Scientist: A phenylalanine sits in a loop of this target, with a binder helix lying against it. The target is the polymerase/histidinol phosphatase N-terminal domain-containing protein from a Chloroflexota bacterium, and the binder is a 93-residue minibinder.

Target sequence: MLKADLHVHTCYSADCGTPLDKIVARCLQIGINCIAIADHNSIAGALKLKEIAPFNVIVAEEIMTPIGELMGLFLTQEIPRGLSAQETITRIKSQGGLVNIPHPFGHSFR

Starting binder: QSESELDRYPELVRFADRLAKLMGAESVSVELVEEVEEDGGEEIVRLRVTLSVRDENGELRILRFYVRFRRFRDENGNVILSKLSVEVDENAQ

Co-folded model of the target and the binder:
């Protein structure tokens, strides 16, 4: 059975203190076997977790742009913060990644 | 004609394909099971994904799950997803 969490931050994000080994332990405890690690402006935590986790890790990044944060899923290369939203989307797509909005803008349904 | 429903969602088919490759699946099938358009042009979409994956003993296992998201197009025509989640079938499908 696939059980996944597609928006996980690690201690590689300034707003999260969760160490990688605690993430692994919690996923094993509750049966999550696929996660997307989307730290702010970095893929380093995702790459490290992919090395050590006994389950599938999607390398992702939550990337700051002038109009808000975008998430790239299935990344292989880190994308720098501060590029335009369109250039960020282009770089996500050029690596075969998918674009996701982790915090919908004001026209969304929240 | 019937396959054209998924043609509207190439990014979502790509998501399923990338996940299948990540998991080492030998086959993947994708089925659109929910599509609801909301005010503001956002769509709520649910795909049923079926993978065949070999376990640690080399036996073929069938995995089924749902991928749910909201999607819209921005002013440049890019498809943008939001609230992307993977949902398990609690009835063990």
């Amino acid at each position: 059975m696939l059980k996944a969490d597609l928006h996980v931050h690690t201690c590689y994000s300034a707003d999260c203190g969760t160490p990688l080994d605690k993430i692994v332990a919690r996923c094993l405890q509750i049966g999550i076997n696929c996660i997307a690690i989307a730290d702010h402006n970095s893929i380093a935590g995702a790459l490290k977790l992919k090395e050590i986790a006994p389950f599938n890790v999607i390398v992702a990044e939550e990337i700051m742009t002038p109009i808000g944060e975008l998430m790239g899923l299935f990344l292989t290369q880190e994308i720098p913060r501060g590029l335009s939203a369109q250039e960020t989307i282009t770089r996500i797509k050029s690596q075969g990644g998918l674009v996701n909005i982790p915090h919908p803008f004001g026209h969304s349904f929240r | 004609q019937s396959e054209s429903e998924l043609d509207r969602y190439p990014e979502l088919v790509r998501f399923a394909d990338r996940l299948a490759k990540l998991m080492g699946a030998e086959s993947v099938s994708v089925e659109l099971v929910e599509e609801v358009e909301e005010d503001g042009g956002e769509e709520i979409v649910r795909l049923r994904v079926t993978l065949s994956v070999r376990d640690e003993n080399g036996e073929l296992r069938i995995l089924r799950f749902y991928v749910r998201f909201r999607r819209f197009r921005d002013e440049n025509g890019n498809v943008i997803l939001s609230k992307l989640s993977v949902e398990v079938d609690e009835n063990a499908q």

How do they meet?

Colleague: That residue is target Phe74, touched by Phe15 and Arg18 of the binder's second helix. The binder's fourth strand pairs, backbone to backbone, with the target strand holding Val99 and Ile101. Every structure here, and every gain, loss or lack of change, is a computed estimate rather than a measurement. Each step makes swaps in the parent sequence, the best binder so far, and is compared with it.

Scientist: What do E38L and F65Y do?

Colleague: They are predicted to be deleterious. Binder Glu38 has no lasting target contact, while Phe65, in the third strand, rests on target Leu2. A tyrosine hydroxyl may suit that greasy neighbour poorly, but the variant has no reliable placement, so this is a guess. The parent stays.

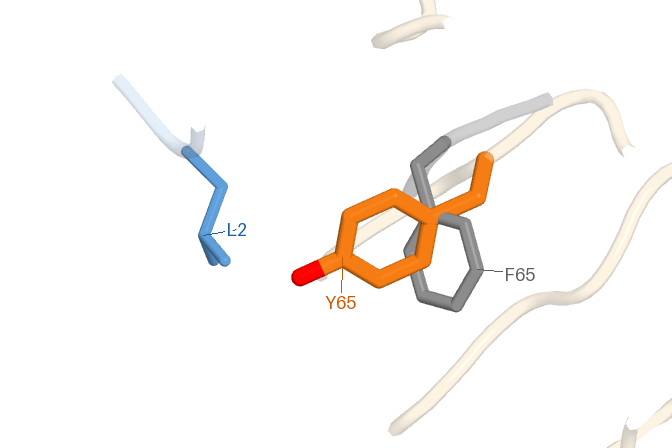
F65Y beside target Leu2, with the old side chain gray, the new one orange and target residues blue. The close-ups each come from a single predicted structure, whose polar contacts are dashed; the discussion ignores those that don't recur across predictions.

Scientist: And R18Y with D89I?

Colleague: That binder is predicted to bind more weakly, and neither swap is kept. Its Arg18 normally lies against target Phe74 and hydrogen-bonds to the backbones of Phe74 and Gly96, whereas its loop residue Asp89 has no steady partner. The new arrangement is uncertain, but tyrosine probably cannot reproduce arginine's flexible reach and hydrogen bonding.

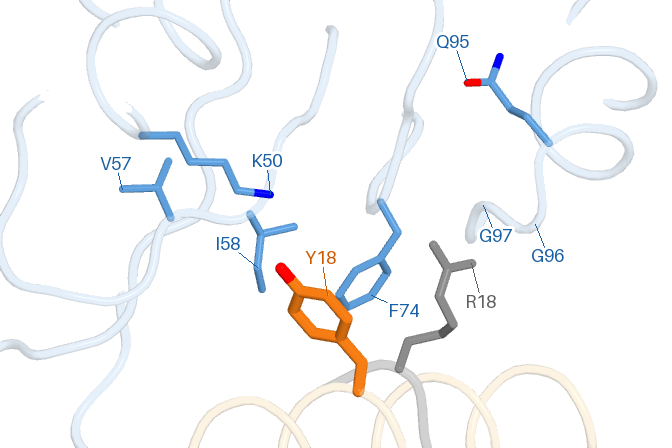
R18Y among target residues including Ile58, Phe74 and Gly96.

Scientist: What about S82T and D89Y?

Colleague: The pair is predicted to be harmful and is dropped. Binder Ser82, in the pairing strand, makes a backbone hydrogen bond with target Asn100 and touches Ile101. Threonine's extra methyl might crowd it, but no dependable complex emerges, and the swap at binder position 89 could also be responsible.

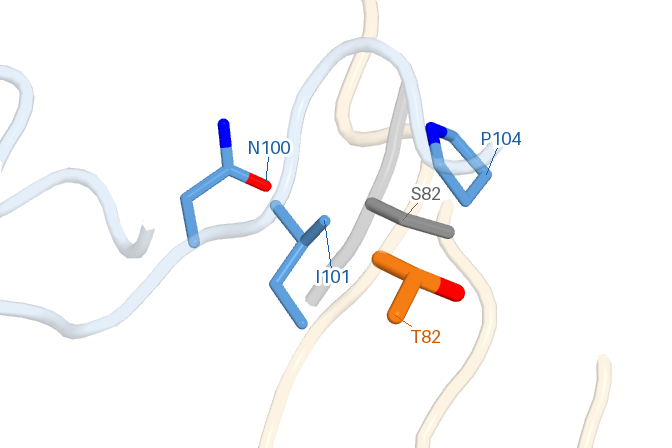
S82T with target Asn100, Ile101 and Pro104.

Scientist: How do L19K and V86A fare?

Colleague: They are predicted to be strongly deleterious, so the parent stands. The binder's helical Leu19 grazes target Leu2, Cys34, Ile58 and Phe74, and its fifth-strand Val86 contacts target Leu2 and Ala4. Adding a charge in nonpolar surroundings and trimming a hydrophobic side chain could each hurt, though the variant's position is unresolved.

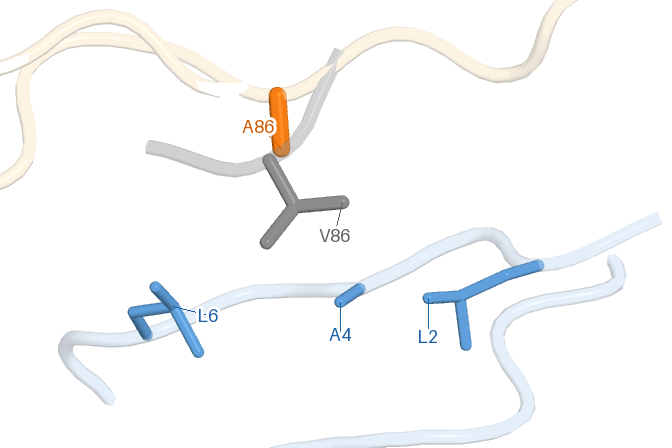
V86A laid onto the earlier design's pose, near target Leu2, Ala4 and Leu6.

Scientist: Suppose the swaps are F65W and N78S.

Colleague: Predicted binding is much worse, and both are discarded. Tryptophan adds bulk where binder Phe65 meets target Leu2. Binder Asn78, in the fourth strand, hydrogen-bonds to Gln86 and leans on Ile89 of a target helix, and serine may be too short for that. With no trustworthy pose, the causes remain open.

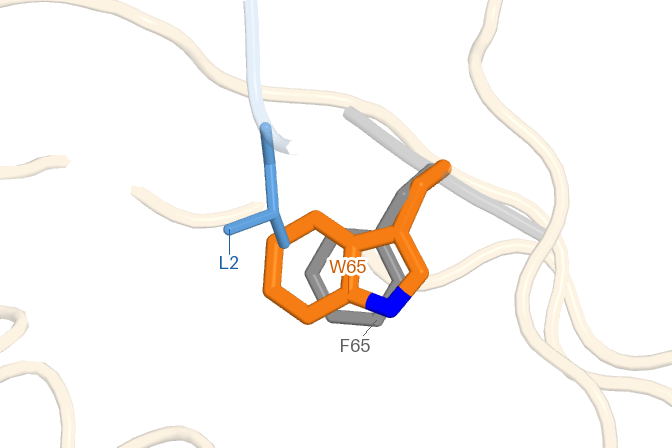
F65W next to target Leu2.

Scientist: And G40E together with N78A?

Colleague: This step is predicted to be harmful, leaving the parent unchanged. Binder Gly40 is a loop residue with no stable target contact. Alanine at 78 lacks the amide for bonding to target Gln86, a plausible cost, though the docking is uncertain and losing glycine could strain the loop.

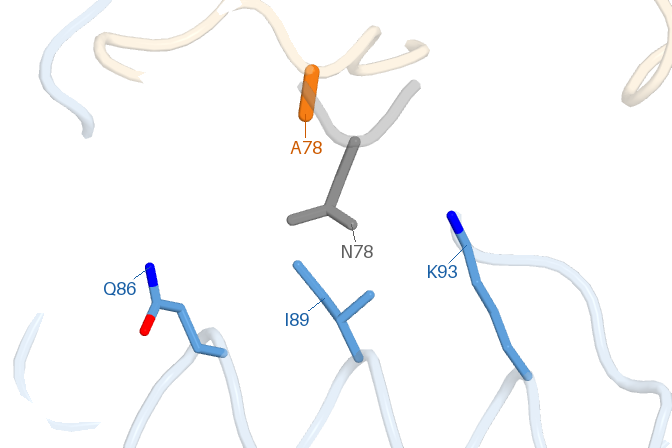
N78A with target Gln86, Ile89 and Lys93.

Scientist: What happens with E11W and R18D?

Colleague: The variant is predicted to bind far more weakly and is set aside. Binder Glu11 only brushes target Leu98 from the helix, and tryptophan is much bulkier. Aspartate at 18 is short and cannot donate hydrogen bonds to the target's Phe74 and Gly96 backbone as arginine does. That is a likely cost, inferred without a reliable pose.

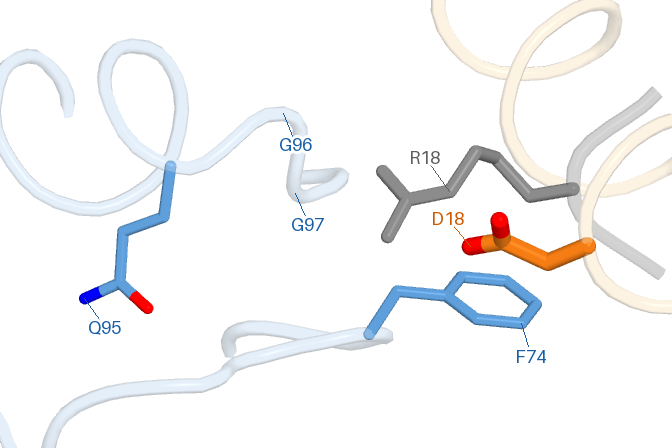
R18D laid onto the earlier design's pose, near target Phe74, Gln95 and Gly96.

Scientist: How about L84F and V86I?

Colleague: They are predicted to be deleterious and are not retained. Binder Leu84, in a loop, sits against target Leu6, near binder Val86 on target Leu2 and Ala4. Both replacements are hydrophobic but larger, so crowding is possible, although their contacts cannot be established.

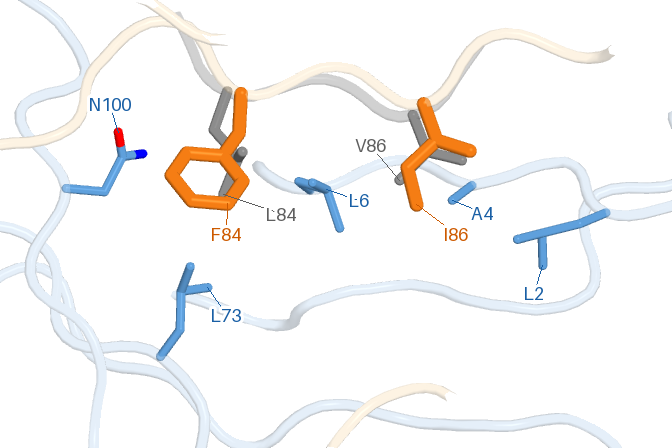
V86I and L84F near target Leu2, Ala4, Leu6 and Asn100.

Scientist: What do E42M and L84I give?

Colleague: A binder predicted to bind more tightly, which becomes the parent sequence. Its Ile84 keeps the leucine's contact with target Leu6 and adds Asn100, suggesting that branching nearer the backbone fits this spot. Binder position 42, in the second strand, has no steady target contact either way, but an indirect contribution is possible.

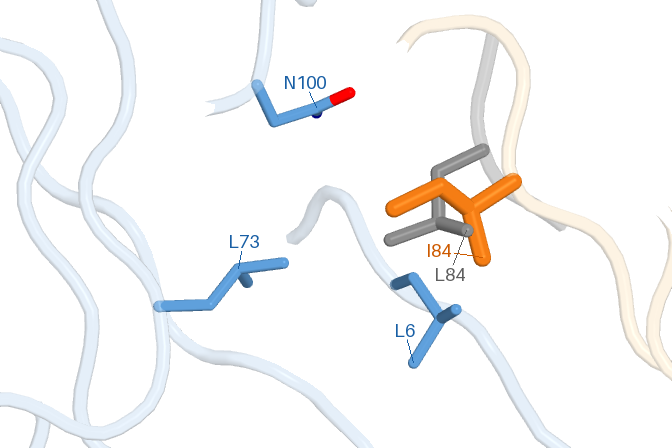
L84I with target Leu6, Leu73 and Asn100.

Scientist: And L63K with F72E?

Colleague: These are predicted to be very harmful, so neither carries forward. Both lie in the binder's third strand, where Leu63 skims target Met1 and Phe72 rests against target Ile101. No credible placement results. Replacing nonpolar side chains with charged ones could upset the interface or the binder's own fold.

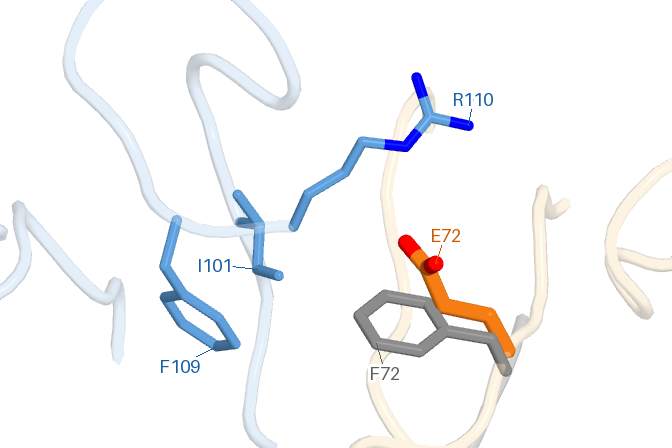
F72E near target Ile101, Phe109 and Arg110.

Scientist: What comes of L22V and V88P?

Colleague: The combination is predicted to be beneficial and forms the new parent. In the binder helix, Leu22 contacts target Asn56, Val57 and Ile58; valine gives up Val57 and gains Phe74. Binder Arg14 now meets target Leu98, and binder Met23 meets Cys34 and Asn56. In a binder loop, Pro88 only grazes target Met1, which valine touches more fully. The smaller residue at 22 may let the helix settle, but the swaps are not separated.

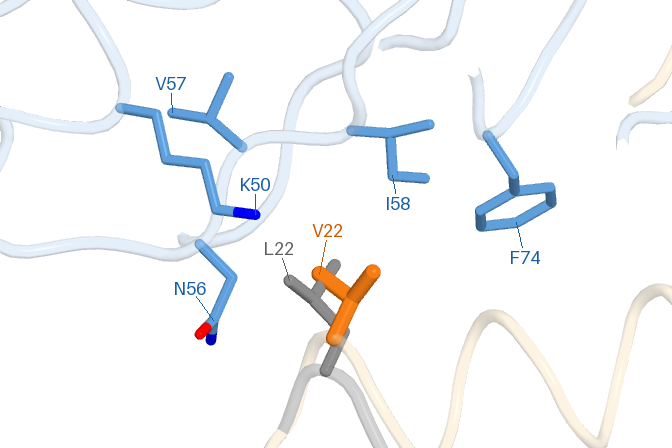
L22V with target Asn56, Val57, Ile58 and Phe74.

Scientist: What about R14I and V86K?

Colleague: That version is predicted to bind worse and is dropped. Binder Ile14 preserves the arginine's contact with target Leu98. Lys86, however, leaves target Leu2 and Ala4 for Leu6, which binder Ile84 loses, while binder Leu63 picks up Leu2. A long, charged side chain probably suits this nonpolar patch less well than valine.

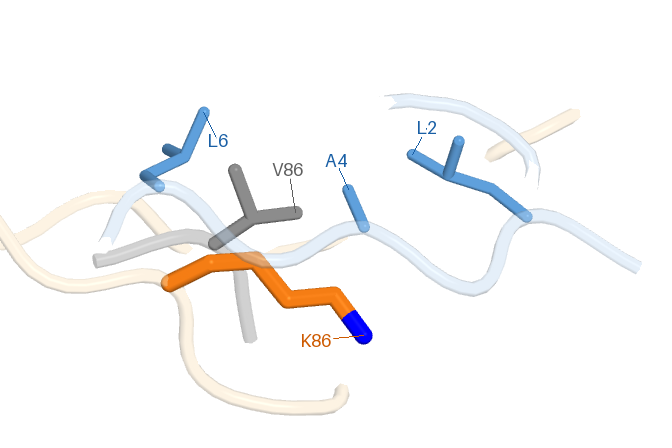
V86K beside target Leu2, Ala4 and Leu6.

Scientist: And L63A plus I84V?

Colleague: Binding is predicted to be weaker, so the parent holds. Binder Ala63 loses leucine's faint touch on target Met1, and Val84 keeps target Leu6 but not Asn100. Valine branches as isoleucine does but is a carbon shorter, so reach may matter as well as shape.

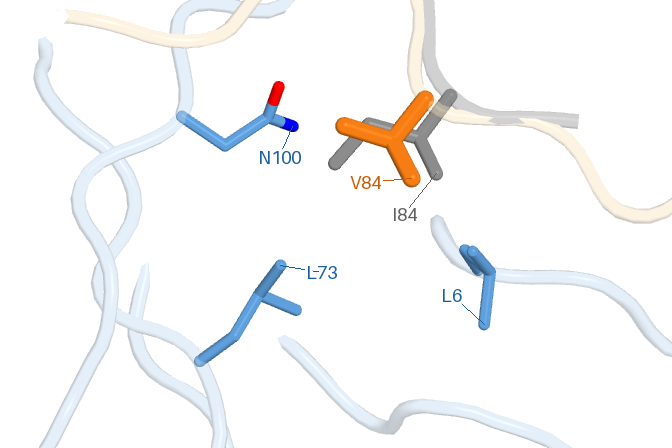
I84V with target Leu6, Leu73 and Asn100.

Scientist: How does L81Y with S82H turn out?

Colleague: It is predicted to be highly deleterious and is not kept. The binder strand retains its backbone hydrogen bonds with target Val99, Asn100 and Ile101. Tyr81 even adds contact with target Leu98, and His82 with Pro104, although binder Arg14 loses Leu98. These contacts do not explain so large a drop.

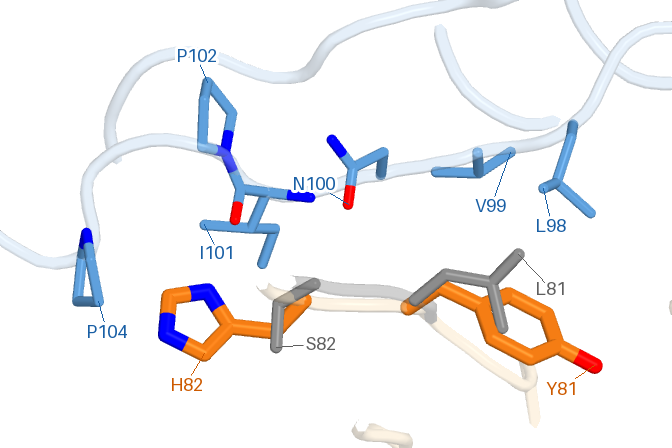
L81Y and S82H along target Leu98 to Pro102 and Pro104.

Scientist: What do F15Y and N78S do?

Colleague: They are predicted to make binding much weaker, and the parent remains. Binder Phe15 lies against target Phe74 and Leu98, nonpolar neighbours that may accommodate a hydroxyl badly. Serine again replaces the asparagine that bonds to target Gln86. The pose is unreliable, and either swap could be responsible.

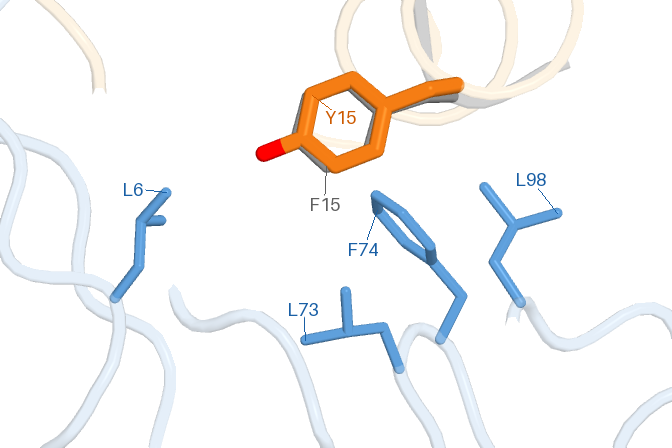
F15Y among target Leu6, Leu73, Phe74 and Leu98.

Scientist: And V22L with L81V?

Colleague: The pair is predicted to bind far worse and is discarded. Binder Leu22 keeps target Asn56 and Ile58 but loses Phe74, while Val81 keeps its backbone bond with target Ile101 but not Val99. Binder Met23, Phe72 and Ile80 lose target Cys34, Ile101 and Val99 respectively, though binder Phe15 gains Leu6. Helix and strand both seem less well seated.

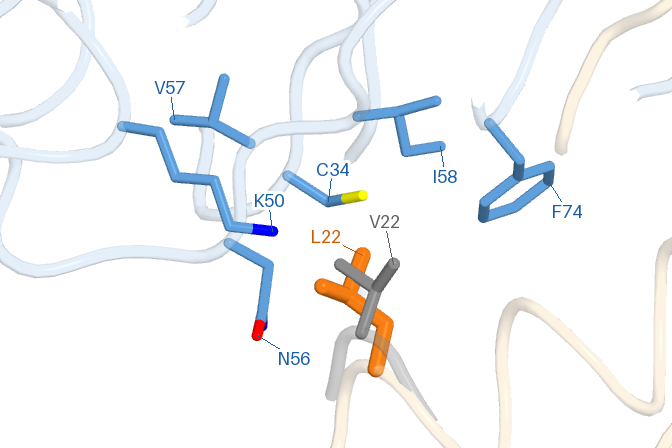
V22L with target Cys34, Asn56, Ile58 and Phe74.

Scientist: What is the effect of I80F and K83I?

Colleague: It is predicted to be neutral, so the parent is retained. In the pairing strand, Phe80 adds target Ile89 to isoleucine's contacts with Val99 and Ile101. Binder loop residue 83 trades target Pro104 for Leu6 and Asn100, taking over Ser82's backbone bond with Asn100 as Ser82 bonds to Ile101. Binder Phe15 gains target Leu73 and binder Val86 gains Leu6, but binder Asn76 and Leu81 lose hydrogen bonds to Gln86 and Val99. Gains and losses may cancel.

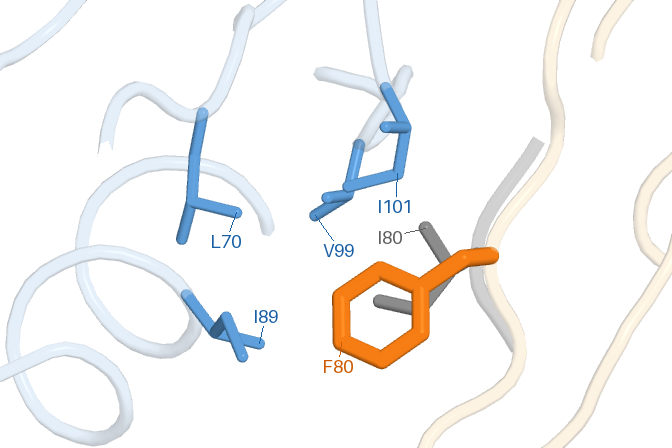
I80F with target Leu70, Ile89, Val99 and Ile101.

Scientist: And R71H with I80M?

Colleague: This step is predicted to be helpful, and both swaps join the parent. Binder Met80 keeps target Val99 and Ile101 and reaches Ile89, while binder Glu11 settles against target Leu98. Phenylalanine also reaches Ile89, so methionine's flexibility may be what counts, allowing the contact with strand pairing intact. Binder position 71, in the third strand, has no steady target contact before or after, yet may contribute indirectly.

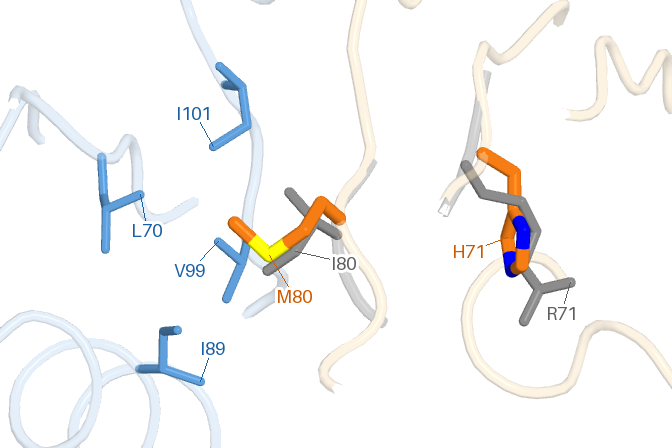
I80M and R71H, with target Leu70, Ile89, Val99 and Ile101.

Scientist: Which design is best overall?

Colleague: That one, carrying L22V, E42M, R71H, I80M, L84I and V88P. It is predicted to bind far better than the start, with a confidently modelled interface.

Final binder: QSESELDRYPELVRFADRLAKVMGAESVSVELVEEVEEDGGMEIVRLRVTLSVRDENGELRILRFYVRFRHFRDENGNVMLSKISVEPDENAQ

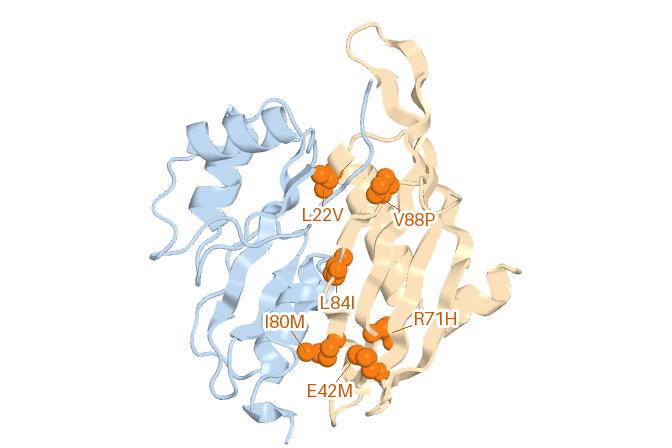
The whole final complex, with the target pale blue, the binder pale orange and side chains that differ from the start as orange spheres.

Scientist: So what does this target want from a binder?

Colleague: The predictions favor a helix covering the target's Phe74 region and a strand paired with Val99 to Ile101. On the helix, they favor Phe15 against target Phe74 and Leu98, Arg18 donating a hydrogen bond to the target's Gly96 backbone, and a compact Val22 against target Asn56, Ile58 and Phe74. Binder Glu11, Arg14 and Met23 add supporting contacts.

On the strand, they favor Asn78's amide for target Gln86, a flexible, nonpolar Met80 for target Ile89, Val99 and Ile101, and Leu81 and a small Ser82 for backbone pairing. Beyond it, modest branched side chains suit, with binder Ile84 by target Asn100 and Val86 by target Ala4.

They disfavor charges at nonpolar binder positions such as 19, 63, 72 and 86, shortening Asn78, replacing Arg18, and larger rings at 15 or 65 or bulky ones at 81, 82 or 84. Because swaps come in pairs throughout, each single-position preference remains an inference.